Scientist: The target is a DUF3892 domain-containing protein from Alphaproteobacteria, possibly just one domain of it. Its sequence is MGAFQVTCHKPDNDDRDRRLQGVGGPGGGGWYRTIDAMITLIKGGDQFWTVDQKGNSVWIIVAERNGREYIKTQSDGLEPNNLLALPVCP

The starting binder is a nanobody, numbered sequentially along its chain: QVQLVESGGSLVQPGGSLRLSCAASGRTFGLRTVGWFRQAPGKEREFVAAISLSDGSTNYADSAKGRFTLSRDNTKNTVYLQMNSLKPDDTAVYYCAAGYAILPSREEEDYTYWGQGTQVTVSS

Computed backbone of the complex, before any changes:
Amino acid sequence: MGAFQVTCHKPDNDDRDRRLQGVGGPGGGGWYRTIDAMITLIKGGDQFWTVDQKGNSVWIIVAERNGREYIKTQSDGLEPNNLLALPVCP
Amino acid sequence: QVQLVESGGSLVQPGGSLRLSCAASGRTFGLRTVGWFRQAPGKEREFVAAISLSDGSTNYADSAKGRFTLSRDNTKNTVYLQMNSLKPDDTAVYYCAAGYAILPSREEEDYTYWGQGTQVTVSS
């Protein structure tokens, strides 16, 4: 399976655990997936990455908060979740 | 759904050795990382060690380095934690966890599935 770049997000300011409705990326006029769809794709073996604020490529992984699954960047333990720093999807 | 079953916990003397096993079953496709955590009575659960299922890279807590070794048998969906030179401070319930982190993670939140735990007791 390939590795796909995520370049944008849709925030969910009312969901304290997930903070996101979904994410999107380039290709064919752009793509968008909900958080639940992303979790399914990651668990199915697809890999996703983004560029953090320092310009480094970082993996996007499934994590859990308060019994609920969400997605986040996998940092080296020093950076907060960078998905919220991405531009808002069109 | 994924089930994780730890085994191998026992009573051992200081300086002894023990091998823990973590067997995964169910929808295991796509799992990337297995970790071991432990919790002693009255303490918070703490990271012990983690291994990547893709490339075998490892991450060990300082308390484990040089004494504990992770290995895996992909044909059995099983990860092993070999524990040598055991000390009373290693007494704890040991938990296996698995998740979708790409790199071996120290963070409990990066693990989706957890076993029930196996008791390791090191007593003089």

Where does it sit on the target?

Colleague: Across a helix end around Lys43, the loop at Gly45, strands bearing Gln47, Trp59, Ile61, Val62 and Lys72, and another loop at Gln74. The binder's CDR1 meets the helix end, and its CDR3 lies over the strands. All structures and outcomes here are computed predictions, untested by experiment.

Scientist: The first step swaps the binder's tyrosine 100 to lysine, in CDR3. Is predicted binding up, down or flat?

Colleague: Far down. Tyr100 rests against the target's Lys43 and Val62, whereas the lysine variant has no reliable placement. It probably suffers from losing a broad ring and bringing a positive charge near Lys43.

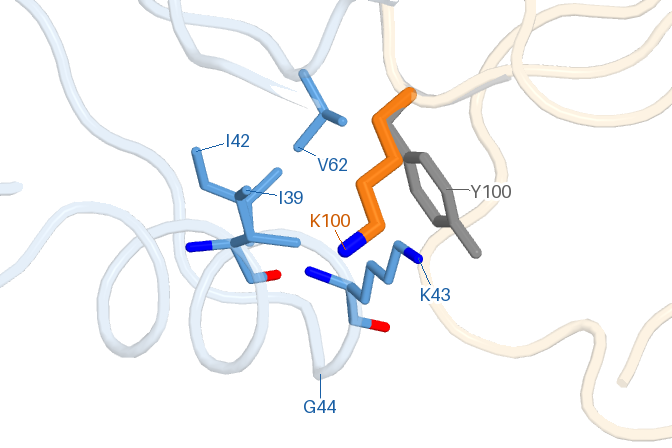
Tyrosine 100 to lysine, laid onto the earlier pose near the target's Lys43 and Val62, with the old side chain gray, the new one orange and target residues blue. Only one of the repeated predictions is pictured each time, with dashes for its possible hydrogen bonds; the text goes by what most predictions agree on, which may be fewer bonds.

Scientist: Does tyrosine 100 to proline tend to improve or spoil predicted binding?

Colleague: It tends to spoil it badly, again leaving the pose uncertain. Proline is uncharged, so the likely common cause is the missing ring against Lys43 and Val62. It may also constrain the loop awkwardly.

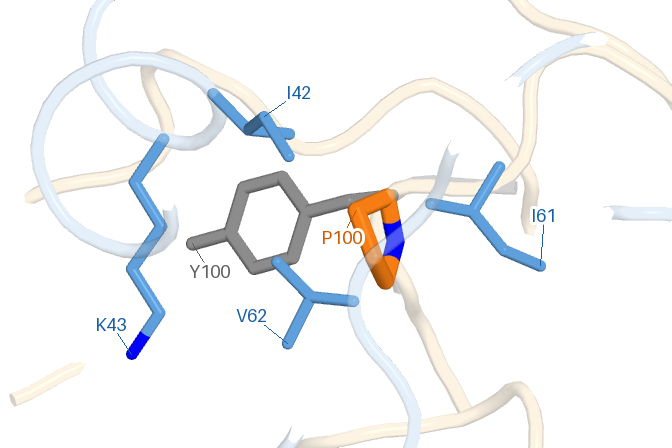
Tyrosine 100 to proline, laid onto the earlier pose near the target's Lys43 and Val62.

Scientist: Is serine 105 to leucine, also in CDR3, predicted to outperform the running best?

Colleague: No, it underperforms by a wide margin. Ser105 only grazes the target's Gln74, yet with leucine no dependable pose emerges. That faint contact hardly explains it, though a small polar residue may suit the loop's shape.

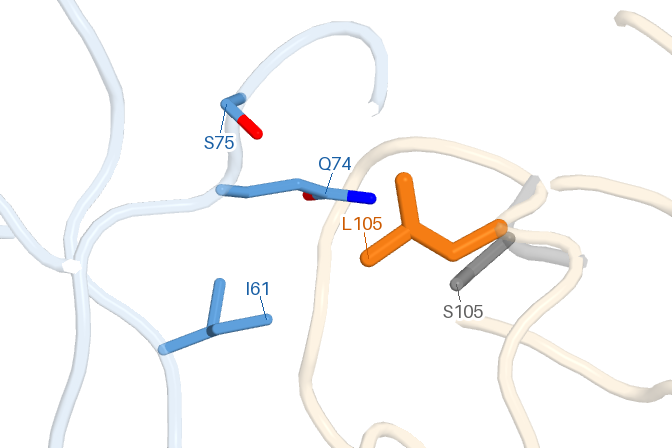
Serine 105 to leucine, laid onto the earlier pose near the target's Ile61, Gln74 and Ser75.

Scientist: Up, down or flat: what is expected of leucine 103 to methionine in CDR3?

Colleague: Flat, so leucine stays. Both lean on the target's Gln74 and hydrogen-bond to it through their backbone, which a similar hydrophobic side chain can easily preserve.

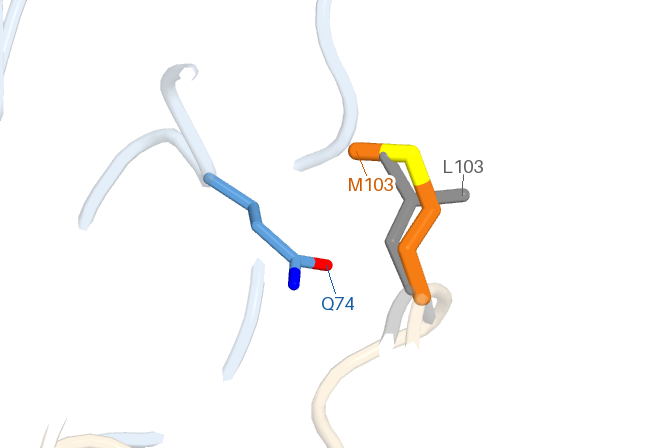
Leucine 103 to methionine beside the target's Gln74.

Scientist: In CDR1, do phenylalanine 29 to leucine and glycine 30 to tryptophan together improve or spoil modelled binding?

Colleague: They improve it, and both join the running best. Leu29 gives up the contact Phe29 has with the target's Gly44. But where Gly30 only brushes Lys43, Trp30 spreads over the target's Met1, Lys43, Gly44 and Gly45 and hydrogen-bonds to the Gly44 backbone. Glycines leave backbone exposed, which plausibly suits a flat ring, but neither swap is tried alone, so the credit is shared.

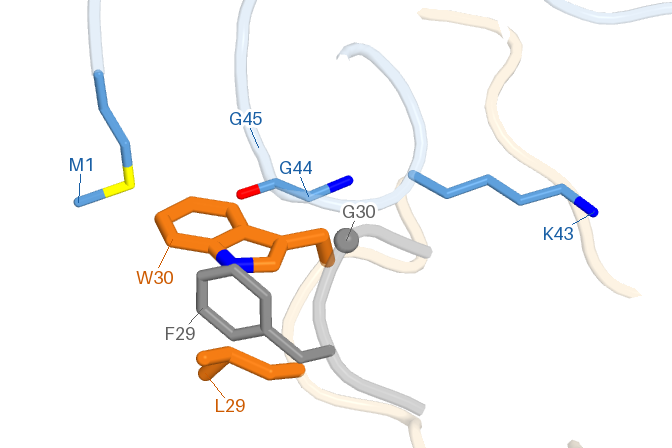
Phenylalanine 29 to leucine and glycine 30 to tryptophan by the target's Met1, Lys43, Gly44 and Gly45.

Scientist: Does aspartate 110 to glycine with tyrosine 113 to phenylalanine, both in CDR3, beat the running best in the predictions?

Colleague: No, it falls far behind and cannot be placed with confidence. Asp110 lies against the target's Ile61 and forms a salt bridge with Lys72, while Tyr113 just skims Lys43. Losing the charge pair is a plausible cause, but the swaps can't be separated.

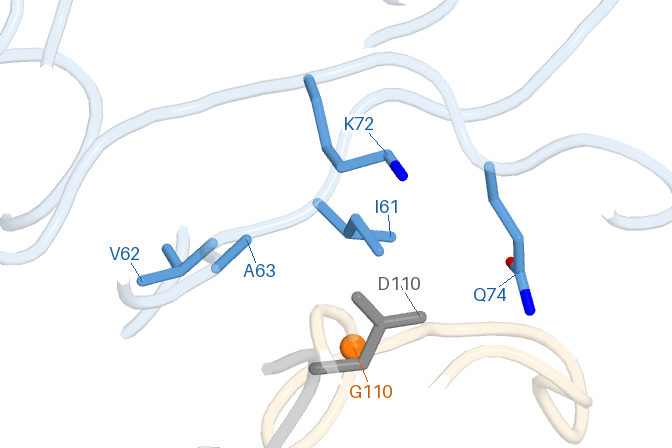
Aspartate 110 to glycine near the target's Ile61 and Lys72.

Scientist: Which way does threonine 112 to isoleucine, in CDR3, move predicted binding?

Colleague: Up, and it is carried forward. Thr112 makes only glancing contact with the target's Lys43, Val62, Glu64 and Glu69, whereas Ile112 settles against Val62 and Ala63. It keeps threonine's branched shape but replaces the hydroxyl with hydrocarbon, which likely fits this nonpolar patch. Meanwhile, the binder's Glu109 shifts its salt bridge from the target's Lys72 to Arg65.

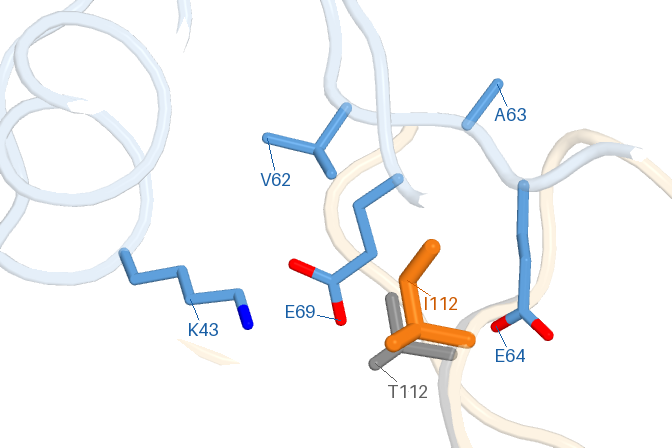
Threonine 112 to isoleucine near the target's Val62, Ala63 and Glu64.

Scientist: Are tryptophan 30 to histidine and serine 105 to tyrosine expected to help or harm binding as a pair?

Colleague: They harm it greatly, leaving no trustworthy pose. Histidine offers less surface than Trp30 lays over the target's Met1 and Lys43 to Gly45, and tyrosine adds bulk where Ser105 grazes Gln74. Since leucine at 105 also fares poorly, histidine can't be singled out.

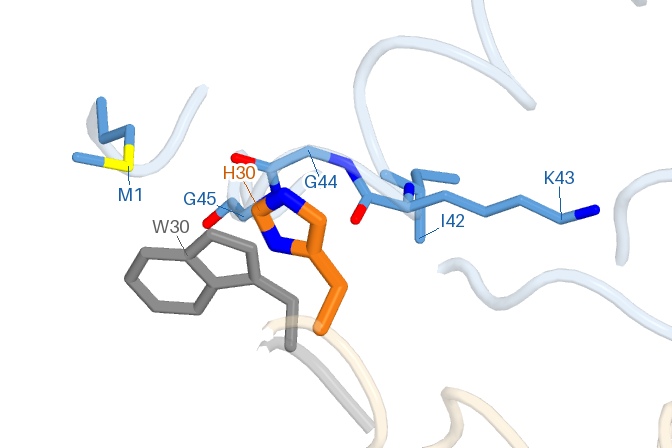
Tryptophan 30 to histidine, laid onto the earlier pose by the target's Met1, Lys43, Gly44 and Gly45.

Scientist: Does isoleucine 102 to methionine, in CDR3, outperform the running best in modelled binding?

Colleague: Yes, and it becomes the running best. Met102 keeps isoleucine's contact with the target's Trp59 and its backbone hydrogen bond to Gln74, and also reaches Gln47. The longer, flexible chain probably fills this spot better. The gain comes even though the binder's Arg32 stops touching Gln47 and Glu109 loses its salt bridge to Arg65.

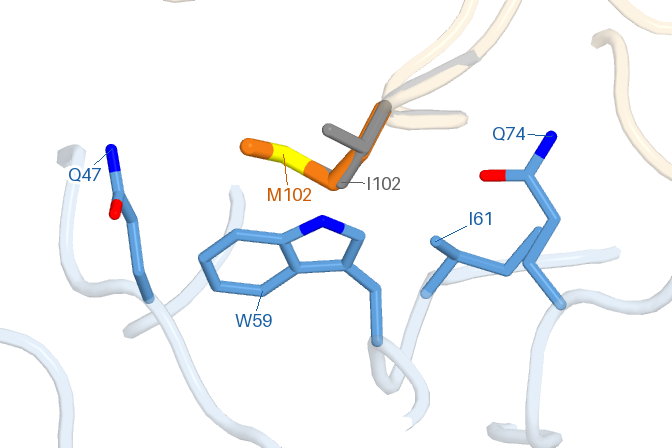
Isoleucine 102 to methionine among the target's Gln47, Trp59 and Gln74.

Scientist: Is predicted binding up, down or flat with glutamate 109 to tryptophan in CDR3?

Colleague: Sharply down. Glu109 makes a backbone-to-backbone hydrogen bond with the target's Glu64 and also hydrogen-bonds to Tyr70. Trp109 loses these and lies against Gly77 and Leu78 instead. The new packing apparently can't replace that polar anchoring.

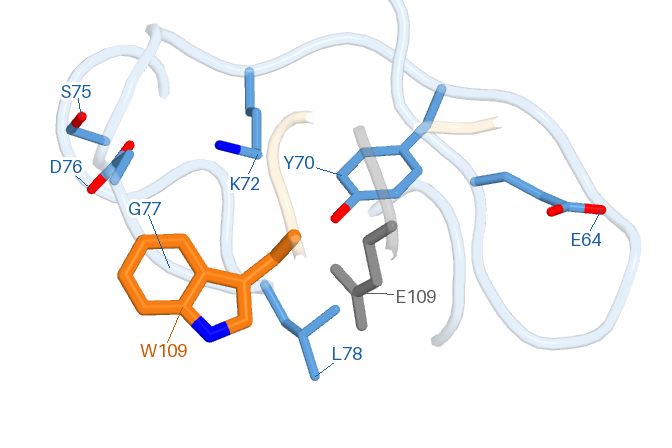
Glutamate 109 to tryptophan near the target's Glu64, Tyr70, Gly77 and Leu78.

Scientist: Does arginine 32 to isoleucine, in CDR1, tend to improve or spoil computed binding?

Colleague: It spoils it severely. Arg32 hydrogen-bonds to the backbone of the target's Gly45, while Ile32 makes no lasting contact. Isoleucine is shorter and has no side-chain donor, which may account for the loss.

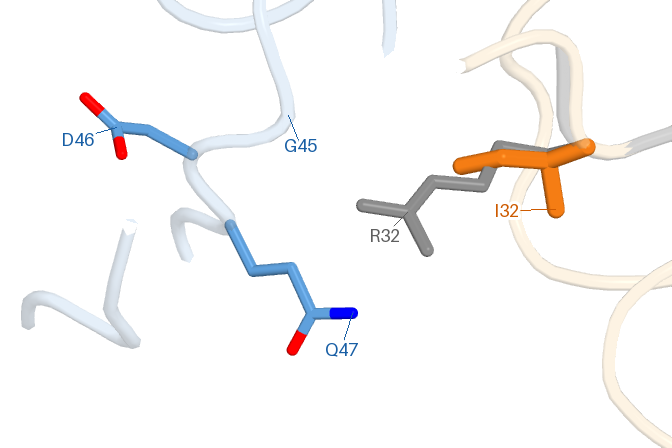
Arginine 32 to isoleucine near the target's Gly45, Asp46 and Gln47.

Scientist: Is aspartate 110 to serine with tyrosine 113 to histidine predicted to surpass the running best?

Colleague: No, it trails far behind. Ser110 loses the salt bridge to the target's Lys72 and only brushes Ile61 and Val62, and His113 loses the faint touch on Lys43. Elsewhere, the binder's Glu107 pairs with Lys72, Glu109 pairs with Arg65 and Ala101 meets Ile61, while Tyr100 leaves the target's Ile42, which it touches in the running best. The new contacts don't seem to compensate. Asp110 looks important, though Tyr113 again changes with it.

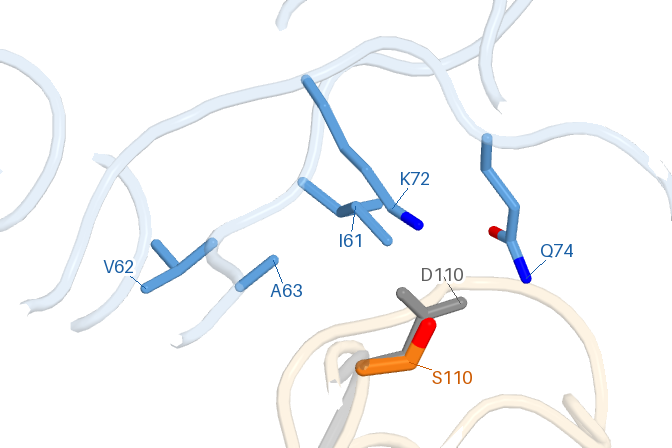
Aspartate 110 to serine near the target's Ile61, Val62 and Lys72.

Scientist: Up, down or flat for leucine 103 to phenylalanine, as modelled?

Colleague: Flat, so it isn't kept. Phe103 retains leucine's packing and backbone hydrogen bond with the target's Gln74 and adds Trp59, Ser75 and Asp76. The binder's Ile112 also meets Glu69 and Tyr113 hydrogen-bonds to Lys43, while Trp30 loses touch with Lys43. More contacts need not mean better predicted binding. What leucine, methionine and phenylalanine share, the hold on Gln74, may be what counts.

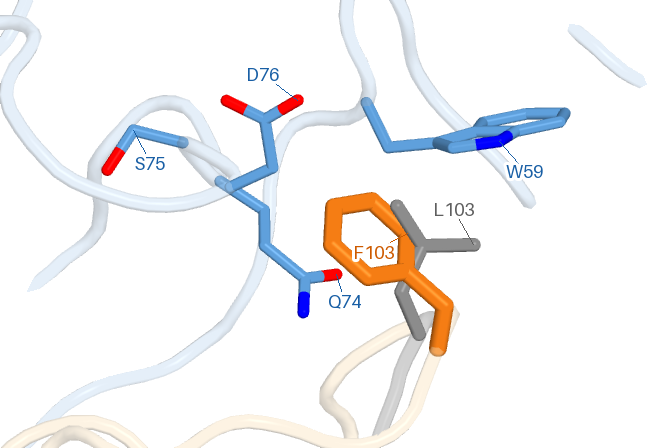
Leucine 103 to phenylalanine near the target's Trp59, Gln74, Ser75 and Asp76.

Scientist: Is arginine 32 to serine expected to improve or spoil binding?

Colleague: It tends to spoil it, with a clear drop. Ser32 has no stable contact, so the hydrogen bond to the target's Gly45 goes, and the binder's Tyr100 slips off Ile42. Serine can donate a hydrogen bond but is short, so together with isoleucine it suggests that arginine's reach matters.

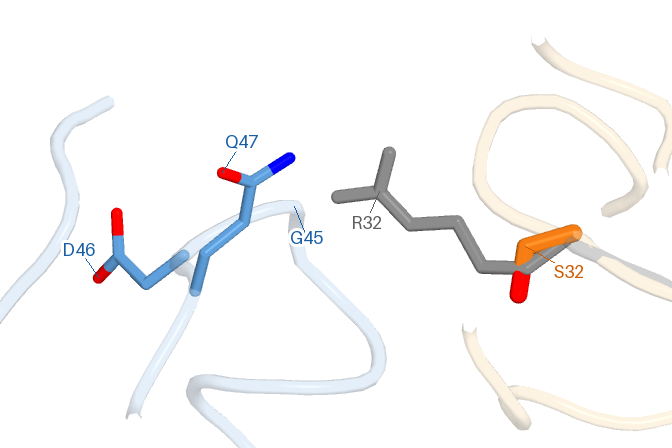
Arginine 32 to serine near the target's Gly45, Asp46 and Gln47.

Scientist: Does aspartate 110 to arginine with isoleucine 112 to proline do better than the running best in the predictions?

Colleague: No, it does far worse, and its position on the target is uncertain. Arginine puts a positive charge where Asp110 pairs with the target's Lys72, and proline replaces the side chain lying on Val62 and Ala63 while restricting the backbone. Either could be responsible.

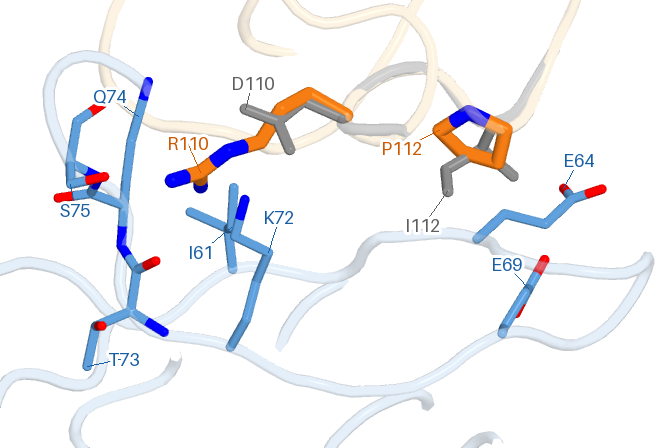
Aspartate 110 to arginine and isoleucine 112 to proline, laid onto the earlier pose near the target's Ile61, Glu64 and Lys72.

Scientist: And methionine 102 to serine with leucine 103 to glycine: is predicted binding up, down or flat?

Colleague: Far down, without a convincing pose. The pair removes the side chains that cover the target's Gln47, Trp59 and Gln74. Backbone hydrogen bonds to Gln74 remain chemically possible, but may need that packing to hold the loop in place. The blame can't be divided.

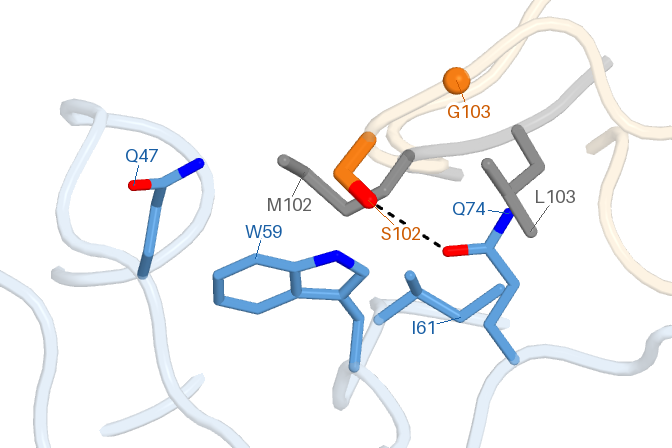
Methionine 102 to serine and leucine 103 to glycine near the target's Gln47, Trp59 and Gln74.

Scientist: Which design is best overall?

Colleague: The one combining phenylalanine 29 to leucine, glycine 30 to tryptophan, isoleucine 102 to methionine and threonine 112 to isoleucine. It is predicted to bind far better than the start, and its modelled interface is confident. Its sequence is QVQLVESGGSLVQPGGSLRLSCAASGRTLWLRTVGWFRQAPGKEREFVAAISLSDGSTNYADSAKGRFTLSRDNTKNTVYLQMNSLKPDDTAVYYCAAGYAMLPSREEEDYIYWGQGTQVTVSS

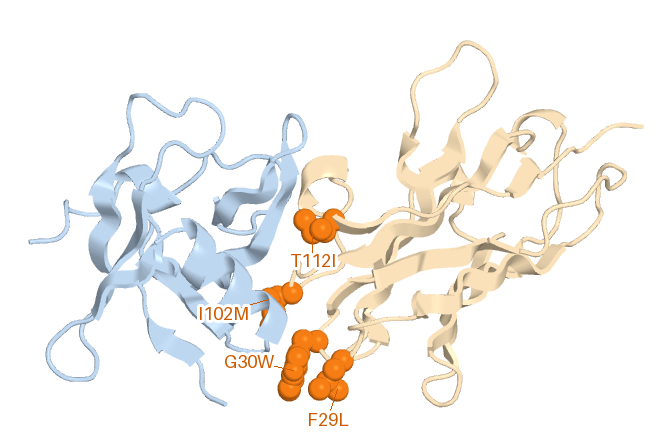
The whole final complex, with the target pale blue, the binder pale orange and the side chains that differ from the start as orange spheres.

Scientist: So what does this target want from a binder?

Colleague: The predictions favor hydrophobic packing held in place by polar anchors. For packing, they favor the binder's Tyr100 against the target's Ile42, Lys43 and Val62, Met102 against Gln47 and Trp59, and Ile112 against Val62 and Ala63. They also favor Trp30, alongside Leu29, over the glycines at the helix end. At binder position 103, leucine, methionine and phenylalanine serve about equally beside Gln74.

For anchors, they favor the binder's long Arg32 reaching the target's Gly45 backbone, Glu109 bonding to Glu64 and Tyr70, and probably Asp110 opposite Lys72, although that position only ever changes with another. They disfavor lysine or proline at binder position 100, shorter side chains at 32, tryptophan at 109, bulk at 105, and shrinking 102 and 103 together.